Substitutions in a minibinder against a bacterial DUF6471 domain-containing protein

The target is a bacterial DUF6471 domain-containing protein, or one domain of it: MNMKAREQIKSLLAAKNIKMKELCLLLSEKMGKNYSSNNLSNKLIRGSITYNEVLLIADILGYKITFIDTEDFKKRGGGEKPPRHS

The starting design is a minibinder of 68 residues: SPLYFVIVGNYIIILSGGRLVIAFEKDDEPDPRELRRALRAFLRAFRDVMTERQKRYVREMIEYLEQQ

Co-folded model of the target and the binder:
């Protein structure tokens, strides 16, 4: 339900007592470019917010990654069979 | 590729392309019941856009957490 993305972010910000403009100021600093609250709101409404933007928001709000599941990451390096070399 | 996420309690669960990511508030100890609830809410909201592999993985995590 992509139309809920903006409301989820606003609700989280309210719970943490952080305003949308404050979040966007910190995002601008981390991204090295201007990032307004209107830009963020429009991206959330359009569903064009990126994975990296959500991770930056999570980092700003004090979250840490506890688990990443990708098809590539599940294999991990050093699999059950070592590479064959001549 | 489309990005889907849900925020439940202290968790953010993100699905983007072939990546499923769980983020949790840095200073809290994980609560298995809260994580299980978040994973169920995520599965309920996004099962139609998840692969069978991703759905099975989330269900297996829920089952594991039920044993805790």
């Amino acid at each position: 339900m992509n139309m809920k993305a903006r409301e989820q972010i606003k609700s989280l910000l309210a719970a943490k007592n952080i305003k949308m403009k404050e979040l966007c100021l910190l995002l601008s600093e981390k991204m090295g470019k201007n990032y307004s609250s209107n830009n963020l709101s429009n991206k959330l409404i359009r569903g064009s917010i990126t994975y990296n933007e959500v991770l930056l928001i999570a980092d700003i709000l004090g979250y840490k990654i506890t688990f990443i599941d990708t098809e590539d990451f599940k294999k991990r390096g050093g699999g059950e069979k070592p590479p064959r070399h001549s | 590729s489309p990005l889907y996420f849900v925020i439940v309690g202290n968790y953010i669960i993100i699905l983007s392309g072939g990546r499923l990511v769980i983020a949790f508030e840095k200073d809290d100890e994980p609560d298995p019941r809260e994580l299980r609830r978040a994973l169920r809410a995520f599965l309920r909201a996004f099962r139609d856009v998840m692969t069978e592999r991703q759905k099975r993985y989330v269900r297996e995590m829920i089952e594991y957490l039920e044993q805790q």

The site combines a helical surface of the target with a neighboring strand. The binder's third strand pairs with that strand through backbone hydrogen bonds to target K64 and T66, while its first two strands lay hydrophobic side chains against the helices, around target Q8, L12, Y51, V54 and A58. All structures and binding effects here are computed from models rather than measured. Each candidate makes one substitution in the best design so far and is compared with it.

The first candidate carries F5Y, in the binder's first strand, where F5 rests against target A5, Q8 and I9 and makes a backbone hydrogen bond to Q8. The substitution is predicted to diminish binding. The complex cannot be modelled with confidence, but the added hydroxyl may be costly to bury in a largely nonpolar contact.

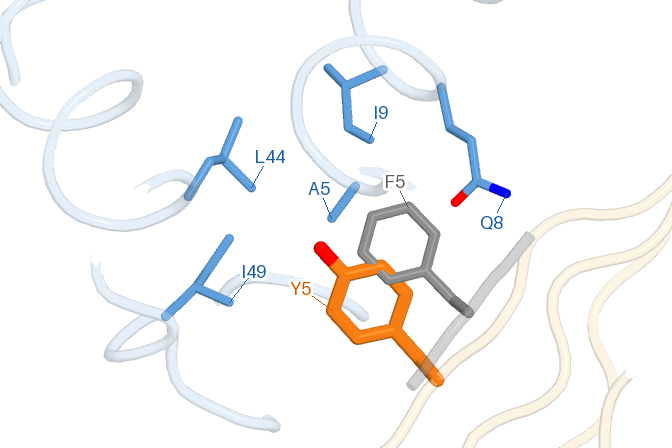
F5Y, with the old side chain in gray, the new one in orange, and target A5, Q8, I9, L44 and I49 in blue. Each close-up shows one of several predicted models, with close polar atoms joined by dashes; the text goes by what most predictions agree on, which may be fewer bonds.

In the second strand, I12Q replaces an isoleucine that contacts target A58 and Y63. This is predicted to be damaging. The glutamine has no reliable placement, though a polar amide is probably a poor match for a methyl group and an aromatic ring.

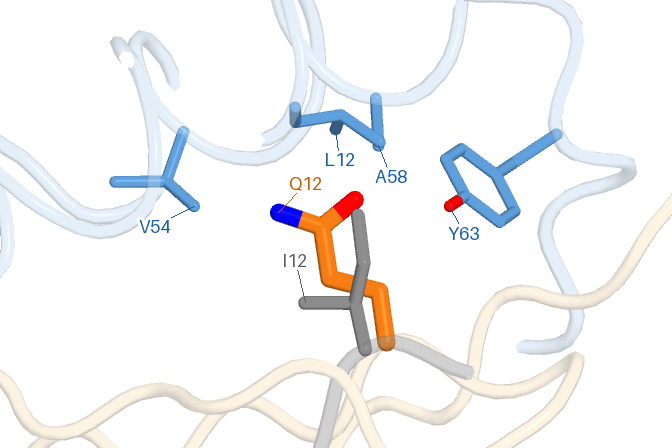
I12Q beside target L12, V54, A58 and Y63.

I7F changes a first-strand residue that lies against target Q8 and L12 and forms a backbone hydrogen bond to Q8. The substitution is predicted to diminish binding, and the docking is uncertain. Phenylalanine is still hydrophobic, so the difficulty may lie in its shape.

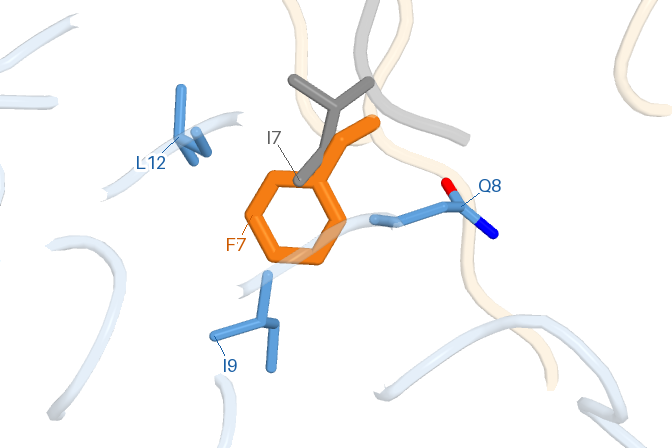
I7F with target Q8, I9 and L12.

L20R puts a charge in the third strand, where leucine only grazes target F67, I68 and D69. It is predicted to be damaging. No dependable arrangement of the chains emerges, so there is no evidence that arginine pairs with target D69. Leucine may help hold the binder's own fold together.

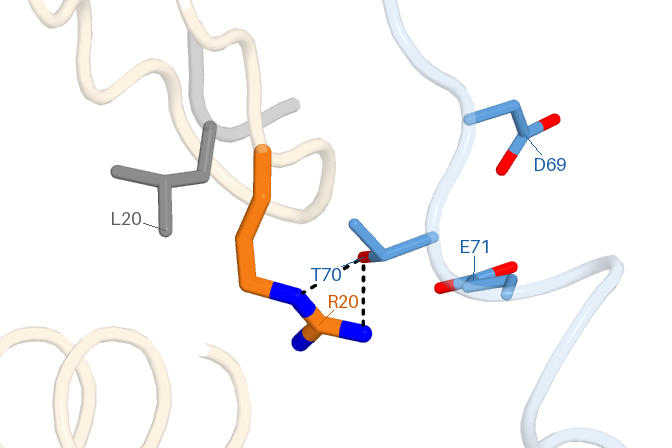
L20R near target D69, T70 and E71.

Binder I14 sits in the second strand against target Y51 and V54, and the next candidate carries I14R. The change is predicted to diminish binding. Its contacts are too uncertain to read, but a long, charged side chain would plausibly disrupt this hydrophobic patch.

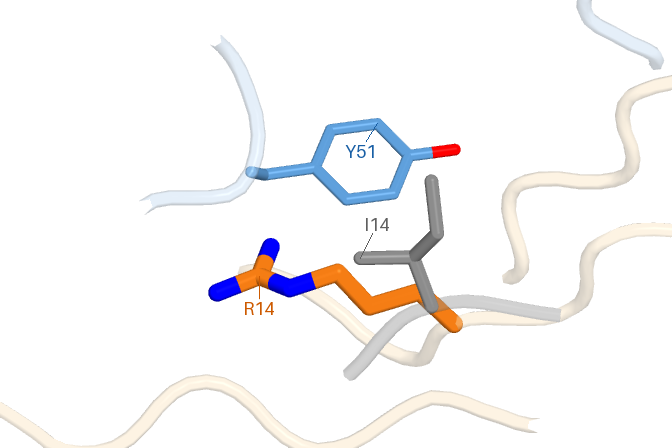
I14R and target Y51, with the old binder laid onto the new pose.

L20T returns to the leucine that lightly touches target F67, I68 and D69. It too is predicted to be damaging, again without a trustworthy model of the complex. Threonine generally suits strands, so this result and L20R together suggest that the position needs leucine's nonpolar bulk.

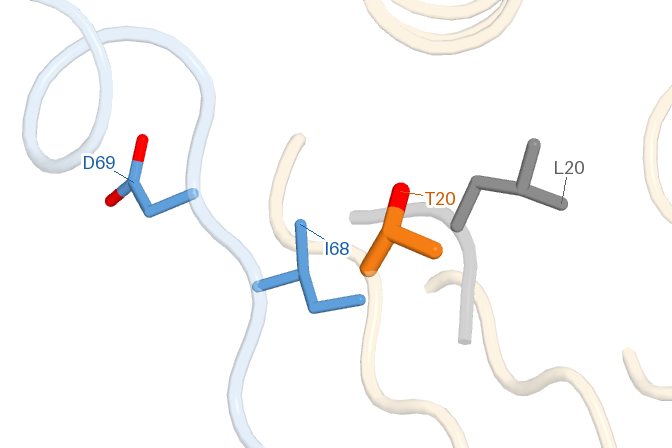
L20T near target I68 and D69.

F5S puts serine in place of the first-strand phenylalanine that covers target A5, Q8 and I9. It is predicted to diminish binding, and the serine cannot be placed with any certainty. So small and polar a side chain probably leaves much of that surface bare. With F5Y also unfavorable, the position appears to want a group that is both large and nonpolar.

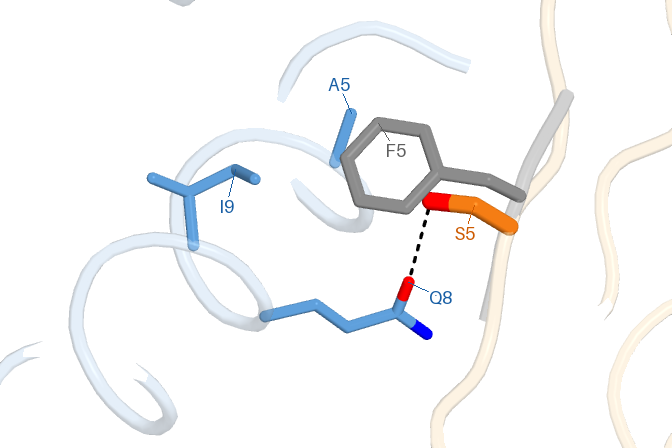
F5S with target A5, Q8 and I9.

V6L lengthens a first-strand side chain that makes only glancing contact with target Q8. It is predicted to boost binding greatly, and this candidate replaces the start as the best design so far. Leucine touches Q8 just as lightly, so direct contacts do not explain the gain. It may fill space within the binder and steady the strand that presents F5 and I7.

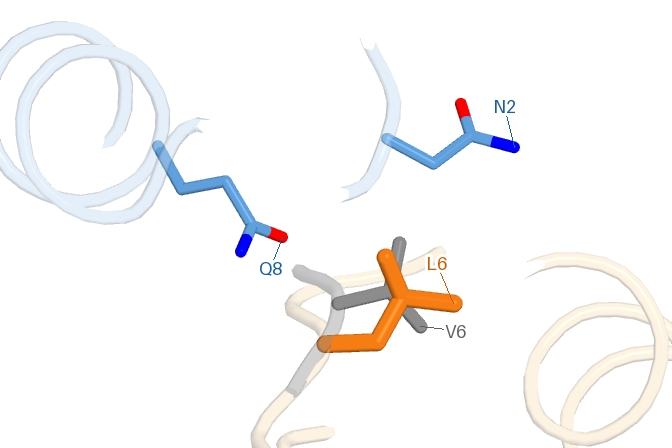
V6L near target N2 and Q8.

E60D shortens an acidic side chain in the binder's second helix that has no consistent contact with the target. The substitution is predicted to be tolerated, with essentially no change, and it is not carried forward. Aspartate merely brushes target F73, and elsewhere binder F24 loses its contact with target T66. Keeping the same charge at the edge of the site probably makes little difference.

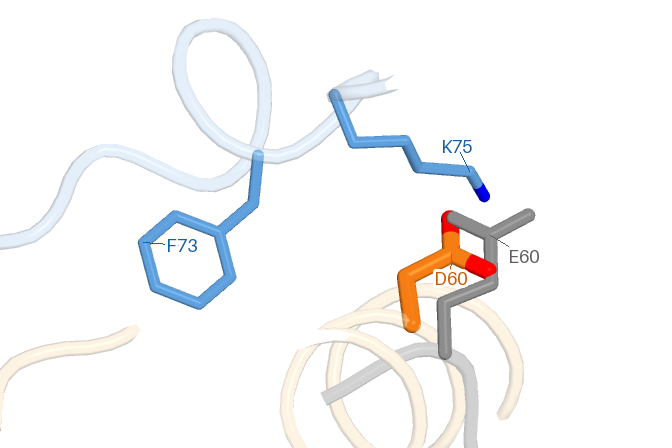
E60D near target F73 and K75.

At the end of the third strand, E25P replaces a glutamate that forms a salt bridge with target K16 and leans on target Y63. It is predicted to be damaging. Proline still meets Y63 but cannot pair with K16. Binder K26 gains contacts, including a salt bridge with target D59, yet these apparently do not make up for the lost charge pair. Proline may also strain the strand.

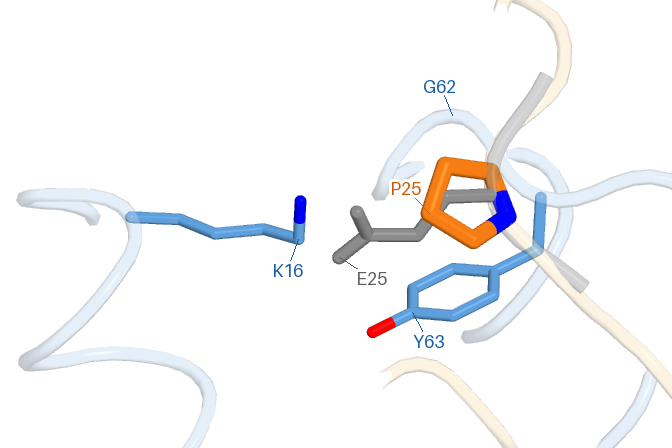
E25P with target K16, G62 and Y63.

D28K reverses a charge in the loop after the third strand, where aspartate has no regular partner on the target. It is predicted to be advantageous and joins V6L in the best design so far. The lysine has no steady target contact in this model either. Elsewhere, binder V21 now meets target I68 and binder I22 gains a backbone hydrogen bond with target F67, while binder F24 loses touch with target T66. The benefit may be indirect, arising from a small adjustment in how the strands pair.

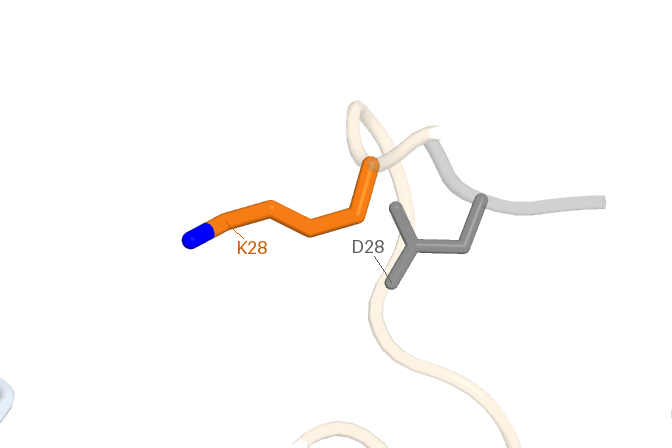
D28K, with no target residue close enough to be drawn.

I7M revisits the first-strand isoleucine that sits against target Q8 and L12. The change is predicted to diminish binding. Methionine keeps both contacts and the backbone hydrogen bond to Q8, and it also reaches target I9, so the contacts alone do not account for the loss. Taken with I7F, this suggests that isoleucine's compact, beta-branched shape matters as well as its hydrophobicity.

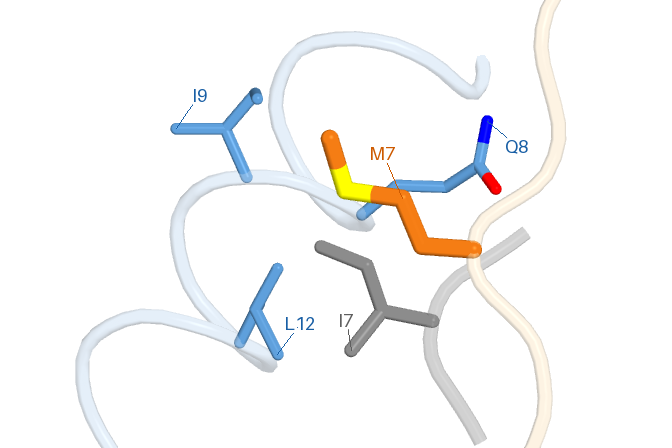
I7M with target Q8, I9 and L12.

E25I places a nonpolar residue where glutamate pairs with target K16 and touches target Y63. This is predicted to be damaging. As with proline, the Y63 contact survives, the bridge to K16 disappears and binder K26 picks up target D59. Binder L20 also loses a backbone hydrogen bond with target D69. Since isoleucine is comfortable in strands, the missing negative charge is the simplest explanation for both results at this position.

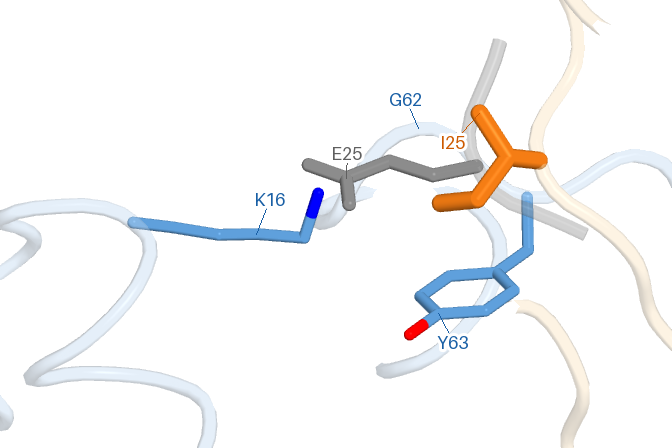
E25I with target K16, G62 and Y63.

Y57I alters a second-helix tyrosine that touches target K74 in the starting design but has no persistent target contact in the best design so far. The substitution is predicted to be neutral and is not kept. Isoleucine just reaches target T70. Other contacts are reshuffled, with binder L20 moving its backbone hydrogen bond from target D69 to I68 and binder V21 trading target I65 and I68 for F67. The gains and losses may roughly cancel.

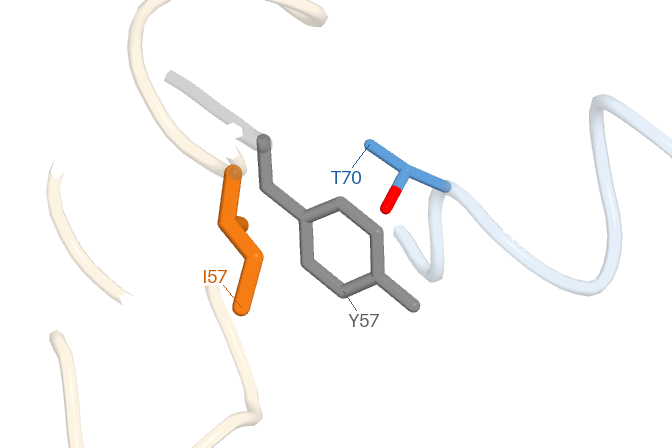
Y57I and target T70, with the old binder laid onto the new pose.

G18Y adds an aromatic ring to the loop between the second and third strands, where glycine does not reliably touch the target. It is predicted to be tolerated without improving binding, so glycine stays. Tyrosine only skims target T70, while binder L3 gains contacts with target I49 and T50. The loop seems to have room for a large side chain but little surface for it to cover.

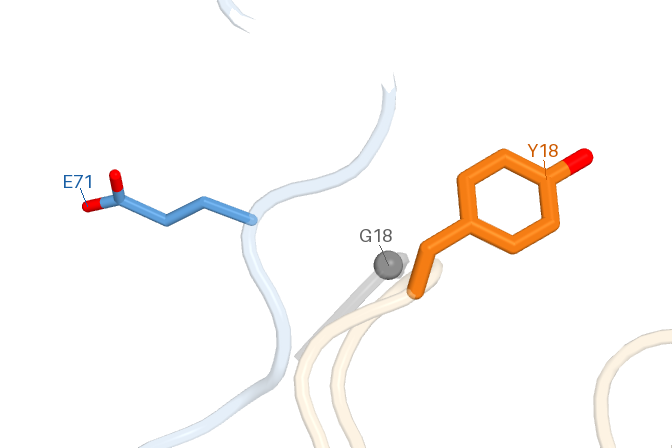
G18Y near target E71.

F24V shrinks a third-strand residue whose only steady link to the target, in the best design so far, is a backbone hydrogen bond with K64. It is predicted to boost binding and is carried forward. Valine keeps that bond and settles against target K64 and T66. Binder K26 also gains a salt bridge with target D59 and a contact with Y63, and binder R19 reaches target T70. A small, beta-branched side chain probably favors the strand conformation and fits more neatly beside the target's strand. Here the bridge to target D59 comes without losing the one to target K16.

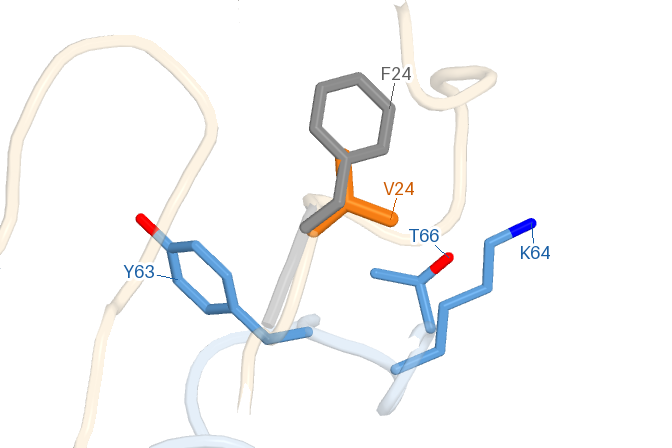
F24V with target Y63, K64 and T66.

The best design overall combines V6L, D28K and F24V, has a confidently modelled interface, and is predicted to bind far better than the start: SPLYFLIVGNYIIILSGGRLVIAVEKDKEPDPRELRRALRAFLRAFRDVMTERQKRYVREMIEYLEQQ

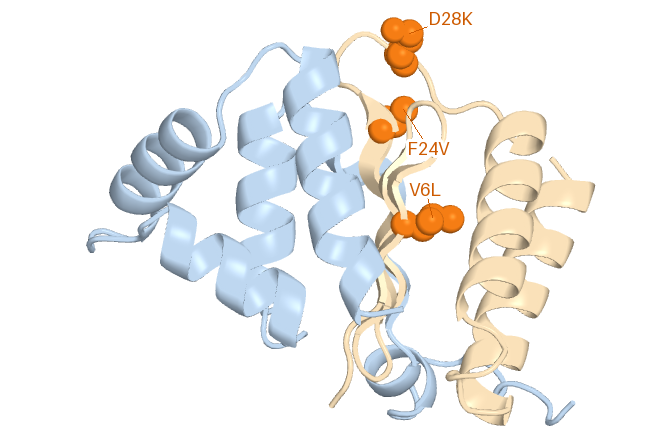
The final complex, with the target in pale blue, the binder in pale orange and the side chains changed by V6L, D28K and F24V as orange spheres.

The predictions favor a binder that covers the target's helices with closely fitting nonpolar side chains. Binder F5 lies on target A5, Q8 and I9, binder I7 on target Q8 and L12, binder I12 on target A58 and Y63, and binder I14 on target Y51 and V54. The models also favor backbone pairing along the target's strand from K64 to D69, with leucine at binder position 20, a compact valine at 24 and an acidic residue at 25 to meet target K16. Binder K26 adds a salt bridge to target D59. Leucine at binder position 6 and lysine at 28 are preferred too, perhaps indirectly, although K28 makes a backbone hydrogen bond to target K64 in the final model.

On the binder, the predictions argue against polar or charged replacements at positions 5, 12, 14 and 20, a bulkier or more flexible side chain at 7, and loss of the negative charge at 25. Positions 18, 57 and 60 accept the substitutions tried, with no predicted gain.